Scientist: The target is the GAT domain-containing protein from Araneus ventricosus.

Target sequence: MGKNMLQKLNRLRGTIRNRVTRLNKAAESYEPPATQEESEMILNQKLQNVSELKAQMKKLLADYLDLPDSTNLEETLEVIYNMEEEIEDLQVKFKILITKYCKAPNADNGPMTVHKPKLKIPDLPLPEFMGKYEEYK

Starting binder sequence: SEEMRKLRRFFRKAQWAVRRFERKGVNVDAMEDALEWMEDALREGNIRNARYAAAYLLIAMRGTIRRYPALFKGSEIESLVEELERMYDDLQ

Predicted starting complex, target first:
């Protein structure tokens, strides 16, 4: 009983790892299509796929922790953490690609707008930076 | 039990350490997930799962230090992690 569930979880982990590998290859070898609009559609779908992997990894870890007490999870925890780090890196890679290939002065295709907080009004109203130059110390 | 007392002590110090990581602006999602799992395990008296949650928390803290060594190596935060590691070793 517990051996079957462990094997099932290990196979699911392998499936998720394969998806991470394919997405990483897609990010590293991305060649933009003819239009910016097509790039936006493709890259937003890849970001959605990454979000799904993040959720799958959280559930996978919870399922491992529910295994019988005789199961040793020490190596598994390290593997899970490393996979979660890889998925975070993928998210960053695709966000960078979106910035590079989907930024346009007038491209407003709104089916999904990836948020860039444009609220970078100066962090503070700038009091004068009155750098009165004192003697060098 | 004494192990439960040690685990609760670990948990309180770990909460403080995670806040310190967060103040540096790094992603602490894995650490916070581990804290939540550890809290749930402690509430249920599940020593096994509390120990695994503590182990995962330390894995995440060390992973973060490796990823951003300029920010964390030699810092007070790394010293906190070293103390947590000693406390974890004492659980055995």
């Amino acid at each position: 009983m517990g051996k079957n569930m462990l094997q099932k979880l290990n196979r699911l982990r392998g499936t998720i790892r394969n998806r991470v590998t394919r997405l990483n290859k897609a990010a590293e070898s991305y060649e933009p299509p003819a239009t910016q609009e097509e790039s936006e559609m493709i890259l937003n779908q890849k970001l959605q796929n990454v979000s799904e992997l993040k959720a799958q990894m959280k559930k996978l870890l919870a399922d491992y922790l529910d295994l019988p007490d005789s199961t040793n999870l020490e190596e598994t925890l390290e593997v899970i953490y490393n996979m979660e780090e890889e998925i975070e890196d993928l998210q960053v890679k695709f966000k960078i690609l979106i910035t590079k290939y989907c930024k346009a002065p007038n491209a407003d295709n709104g089916p999904m707008t990836v948020h860039k907080p444009k609220l970078k009004i100066p962090d503070l109203p700038l009091p004068e930076f009155m750098g009165k130059y004192e003697e060098y110390k | 039990s004494e192990e439960m007392r040690k685990l609760r002590r670990f948990f309180r110090k770990a909460q403080w350490a995670v806040r310190r990581f967060e103040r540096k602006g790094v992603n602490v999602d894995a650490m916070e997930d581990a804290l939540e799992w550890m809290e749930d395990a402690l509430r249920e008296g599940n020593i096994r799962n509390a120990r695994y949650a503590a182990a995962y928390l330390l894995i995440a803290m060390r992973g973060t230090i490796r990823r951003y060594p300029a920010l964390f190596k030699g810092s007070e935060i790394e010293s906190l992690v070293e103390e947590l590691e000693r406390m974890y070793d004492d659980l055995q």

Colleague: The structures and the changes in binding all come from computation, not measurement.

Scientist: What happens to predicted affinity when A60I is introduced into the binder?

Colleague: It falls sharply. A60, in the binder's third helix, rests against target Y81, and with isoleucine no reliable bound arrangement emerges. The fit may be too close for a branched side chain.

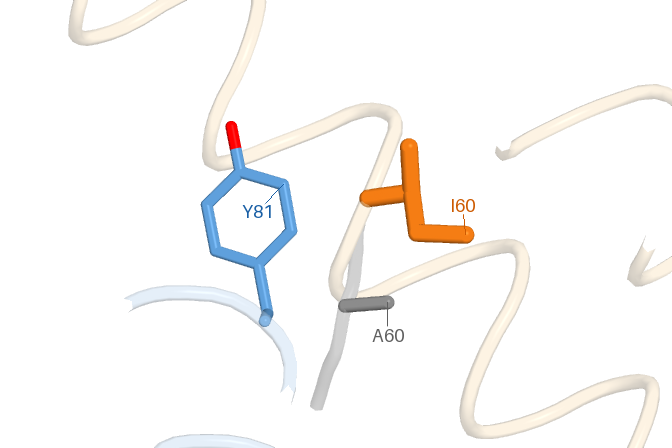
A60I beside target Y81, with the old side chain in gray, the new one in orange and target residues in blue. Dashes in these pictures mark polar contacts in a single prediction; the discussion ignores those that don't recur across predictions.

Scientist: True or false: A60F would boost predicted affinity.

Colleague: False; it goes far down. An aromatic ring could in principle stack on target Y81, but the complex again becomes uncertain. Both larger replacements fare badly, suggesting there is room here only for something small.

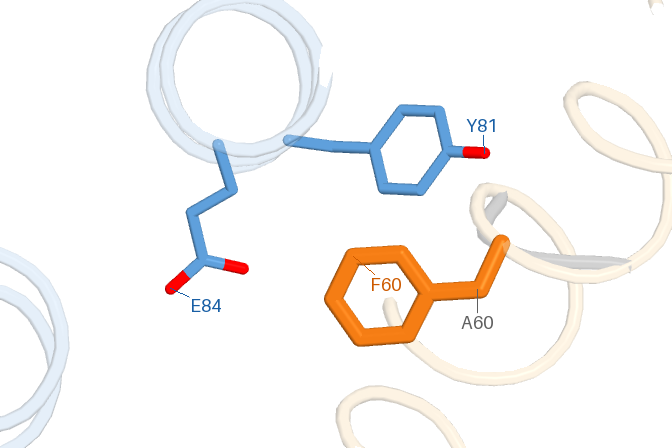
A60F overlaid on the earlier pose, near target Y81 and E84.

Scientist: Does the Y52Q design lose predicted affinity?

Colleague: Yes, a great deal. Binder Y52, in the third helix, lies against target L65, L73 and L77 and hydrogen bonds to the backbone of T71 and L73. The glutamine design has no dependable placement. Glutamine can form hydrogen bonds, but it is shorter and probably covers those leucines poorly.

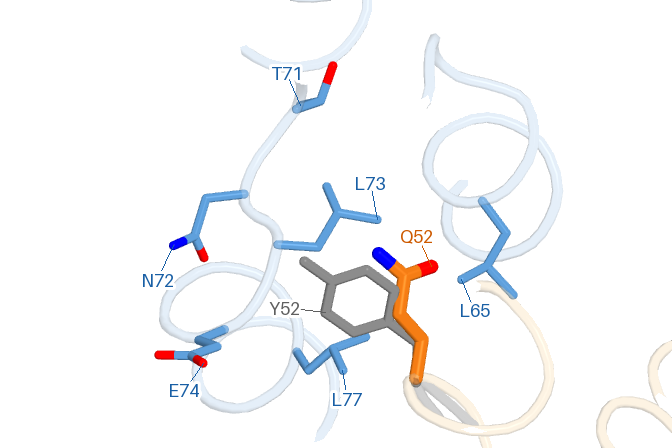
Y52Q overlaid on the earlier pose, with target L65, T71, L73 and L77.

Scientist: True or false: W37V/R48V makes the binder weaker in the predictions.

Colleague: True, it becomes weaker, and its position is unresolved. W37, in the binder's second helix, touches target L61. R48, in the third, forms a salt bridge with target D69 and hydrogen bonds to the backbone of L65, P68, D69 and T71. Valine offers neither tryptophan's broad surface nor arginine's polar tip, so either mutation could be responsible.

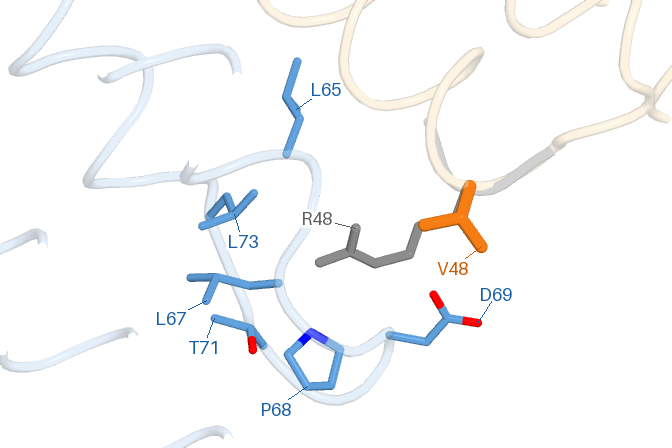
R48V overlaid on the earlier pose, with target L65, P68, D69 and T71.

Scientist: Is R48I predicted to bind less well than the working design?

Colleague: Yes, much less well, with no clear way of docking. This isolates binder position 48. Arginine seems to suit the target loop around D69 because it supplies both a positive charge and donors for backbone carbonyls. Isoleucine's side chain supplies neither.

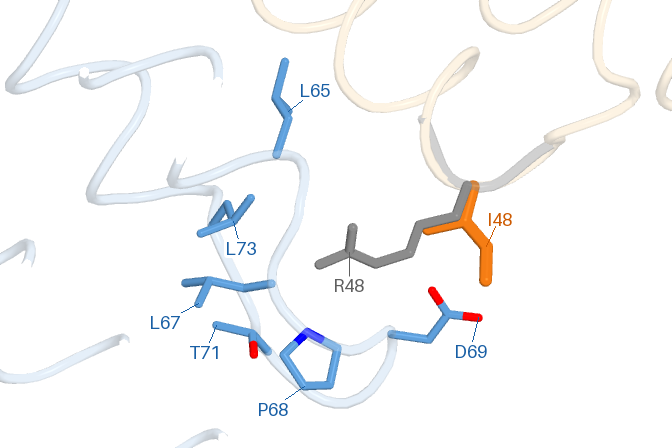
R48I overlaid on the earlier pose, with target L65, P68, D69 and T71.

Scientist: Would you expect R48Y/Y52L to loosen the binder's hold?

Colleague: Yes, the modelled hold loosens, and the arrangement is uncertain. Tyrosine cannot replace the salt bridge to target D69, while leucine could meet the target leucines but lacks a hydroxyl for the backbone. The contacts don't explain why this pair costs less than R48I or Y52Q alone.

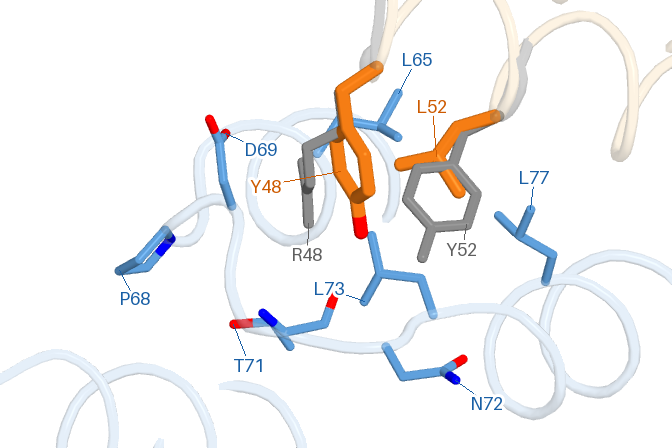
R48Y/Y52L overlaid on the earlier pose, with target L65, D69, T71, L73 and L77.

Scientist: What does R66N do to computed affinity?

Colleague: It drops steeply, and the binder has no convincing placement. R66, in its third helix, only grazes target E78, so direct contacts don't account for this. Losing a positive charge near an acidic surface might contribute.

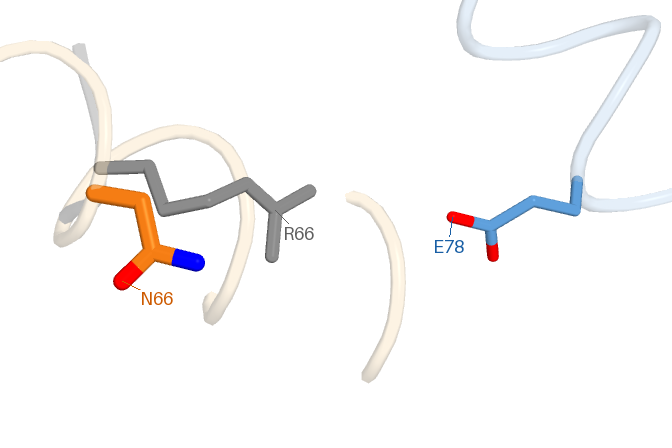
R66N overlaid on the earlier pose, near target E78.

Scientist: True or false: A30I would raise predicted affinity.

Colleague: True, by a large margin, and this becomes the working design. In the binder's second helix, A30 touches only target Y81, whereas isoleucine also reaches E84 and E88. It plausibly fills spare room, since even glutamates have nonpolar stems to pack against. The binder also shifts: its Y56 gains a hydrogen bond to the backbone of target Y81, its R67 settles against target E85, and its R48 loses the bond to target P68.

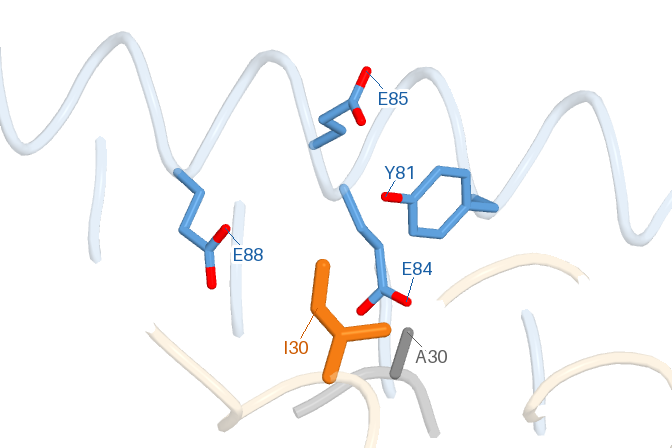
A30I with target Y81, E84, E85 and E88.

Scientist: Does adding N27D cost any predicted affinity?

Colleague: Yes, affinity is lost. N27, in a binder loop, now only brushes target E88. Aspartate puts a negative charge close to that glutamate, and repulsion is the likely cost.

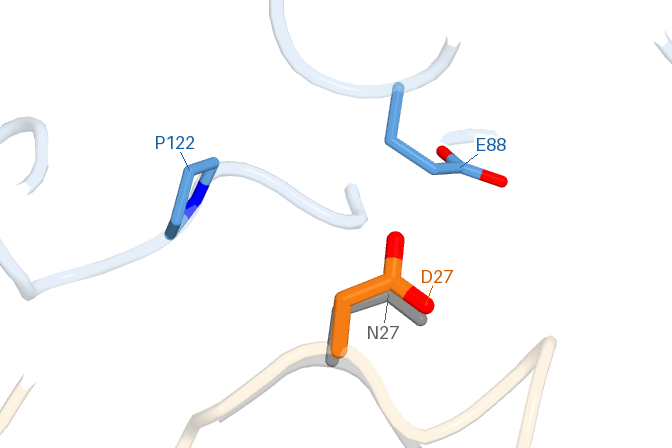
N27D near target E88 and P122.

Scientist: True or false: G63V weakens modelled binding.

Colleague: True, greatly. G63, in the binder's third helix, has only glancing contact with target Y81 and E85. Valine presses against Y81 and the binder moves. The added contact may really be crowding, with glycine allowing a closer approach.

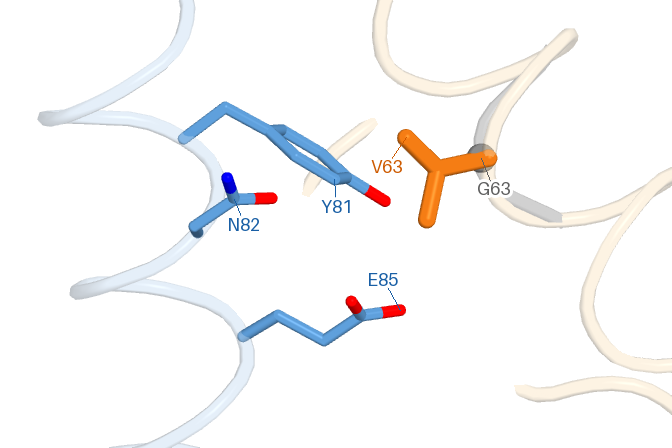
G63V near target Y81, N82 and E85, with the old binder overlaid on the new pose.

Scientist: Is I30E/Y52Q predicted to bind less well than the working design?

Colleague: Yes, far less well, and no trustworthy complex forms. Glutamate would bring negative charge to where binder I30 meets target Y81, E84 and E88, while glutamine removes the ring covering the target leucines. Y52Q was already very costly alone, so the share due to I30E is unknown.

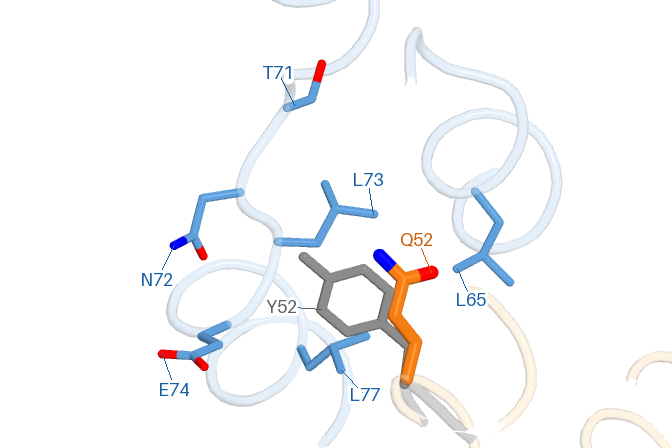
Y52Q overlaid on the earlier pose, with target L65, T71, L73 and L77.

Scientist: Would you expect W16R/M61F to loosen the hold?

Colleague: No, it is predicted to tighten it, and both mutations join the working design. Binder positions 16 and 61, in the first and third helices, make no consistent contact with the target before or after. The pose shifts, perhaps through changed packing within the binder, but the contacts don't explain the gain and neither mutation can be credited alone.

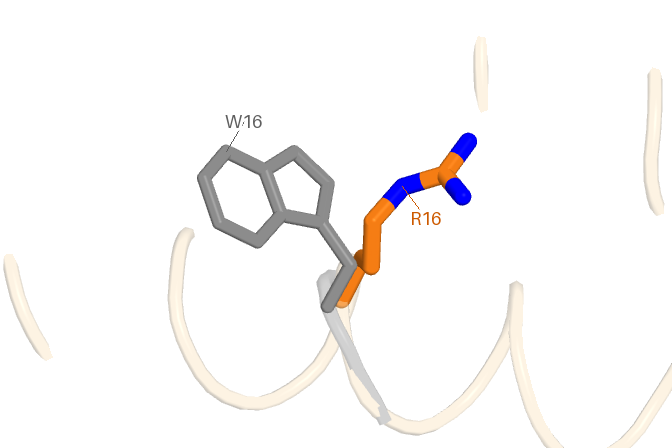
W16R, with no target residue near enough to be drawn.

Scientist: What happens to predicted affinity with D33N?

Colleague: It holds about steady, so the working design keeps D33. That residue, in the binder's second helix, forms a salt bridge with target K58, which asparagine hardly touches. Binder E36 pairs with K58 instead, which may compensate.

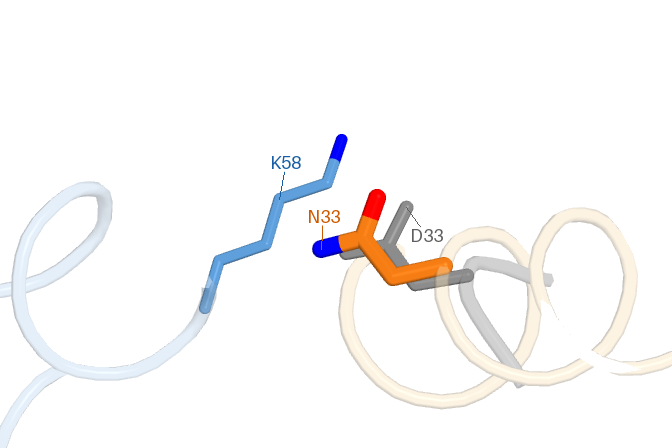
D33N beside target K58.

Scientist: True or false: R67I would boost computed affinity.

Colleague: False; it goes down. R67, in the binder's third helix, lies along target E85 and forms salt bridges with E85 and D89. Isoleucine scarcely reaches E85, so the loss could reflect shorter reach as well as missing charge.

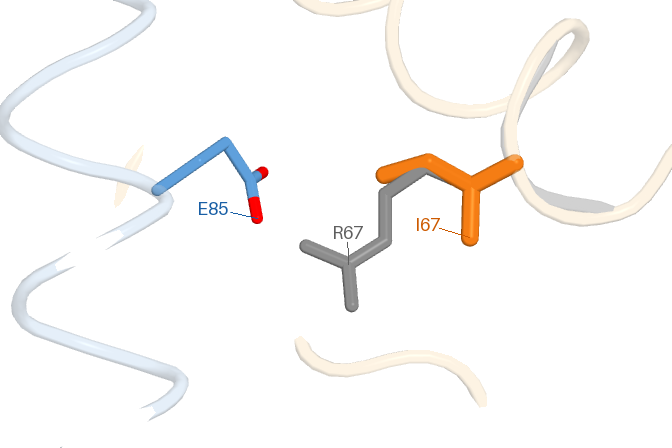
R67I near target E85, with the old binder overlaid on the new pose.

Scientist: Does the A55L design lose predicted affinity?

Colleague: No, it gains affinity, and L55 enters the working design. Alanine at this spot in the binder's third helix only skims target L77. Leucine packs against both L77 and E74, apparently extending the nonpolar contact into available space.

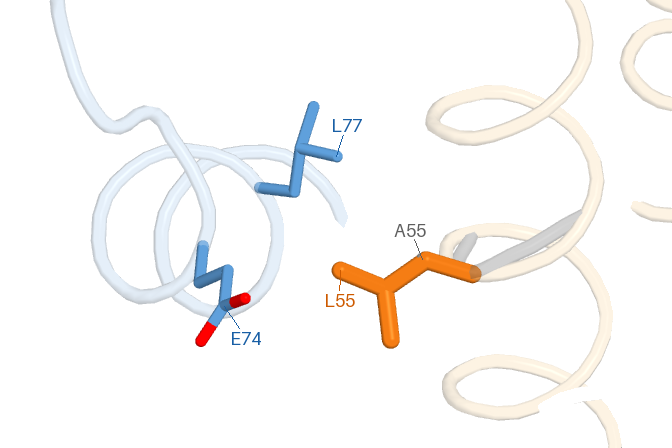
A55L with target E74 and L77, with the old binder overlaid on the new pose.

Scientist: True or false: W37M/R67M weakens predicted binding.

Colleague: False; it barely shifts, and the working design stays as it is. Binder W37 touches target L61 and L65, while methionine keeps only L61. Binder M67 gives up the salt bridges but lies against target E85 and P127. Meanwhile, binder D29 pairs with target K54, and binder Y56 meets target L61. These gains may offset the losses, so a charge at 67 seems dispensable in this combination.

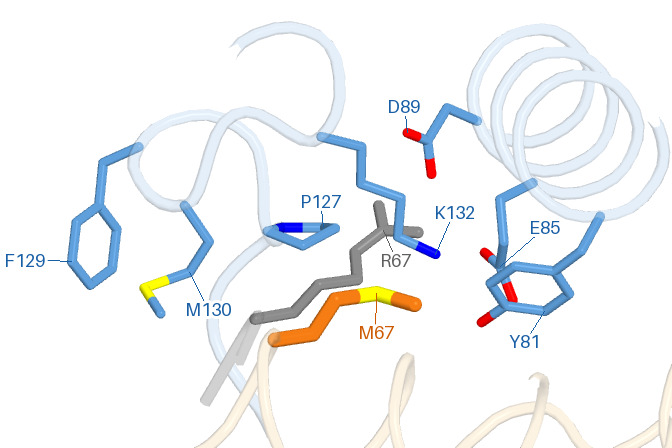
R67M with target residues including E85, D89 and P127.

Scientist: Is Y52F predicted to bind less well than the working design?

Colleague: Yes, less well, so the binder keeps Y52. Phenylalanine still covers target L65, L73 and L77, but the hydrogen bonds to the backbone of T71 and L73 disappear. Binder Y56 picks up contact with target L61, evidently not enough. Together with Y52Q, this suggests that both ring and hydroxyl matter.

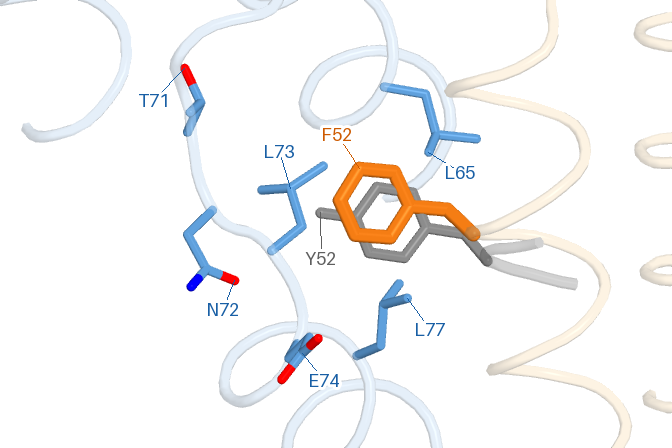
Y52F with target L65, T71, L73 and L77.

Scientist: Which design comes out best overall?

Colleague: The one carrying W16R/A30I/A55L/M61F. It is predicted to bind far better than the starting design, with a confidently modelled interface.

Final sequence: SEEMRKLRRFFRKAQRAVRRFERKGVNVDIMEDALEWMEDALREGNIRNARYAALYLLIAFRGTIRRYPALFKGSEIESLVEELERMYDDLQ

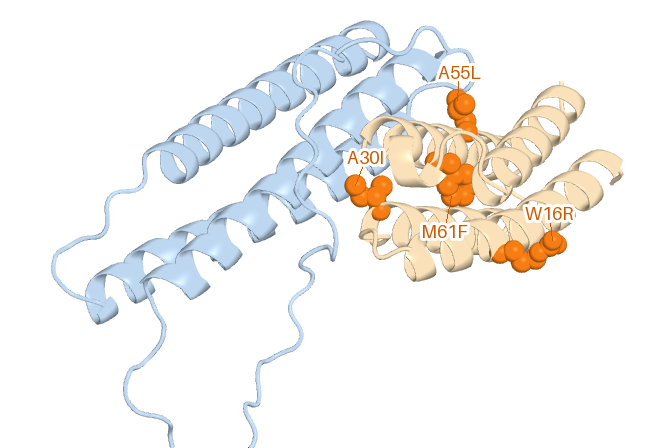
The final complex, with the target in pale blue, the binder in pale orange and side chains that differ from the start as orange spheres.

Scientist: So what does this target want from a binder?

Colleague: The predictions favor arginine at binder position 48 for the target's D69 loop, and tyrosine at 52 to cover the leucines and bond to the backbone. They favor medium-sized nonpolar side chains at 30, against target Y81 and its neighboring glutamates, and at 55, against target E74 and L77. Binder Y56 and I59 also pack against target L77 and Y81, though neither is varied here.

Binder position 67 does well with a long side chain, either arginine or methionine alongside M37, while D33's salt bridge looks replaceable. The predictions also favor keeping binder R66 and the R16/F61 pair, for reasons the contacts leave open. They disfavor extra bulk at binder positions 60 and 63, where target Y81 comes close, and a negative charge at 27, beside target E88.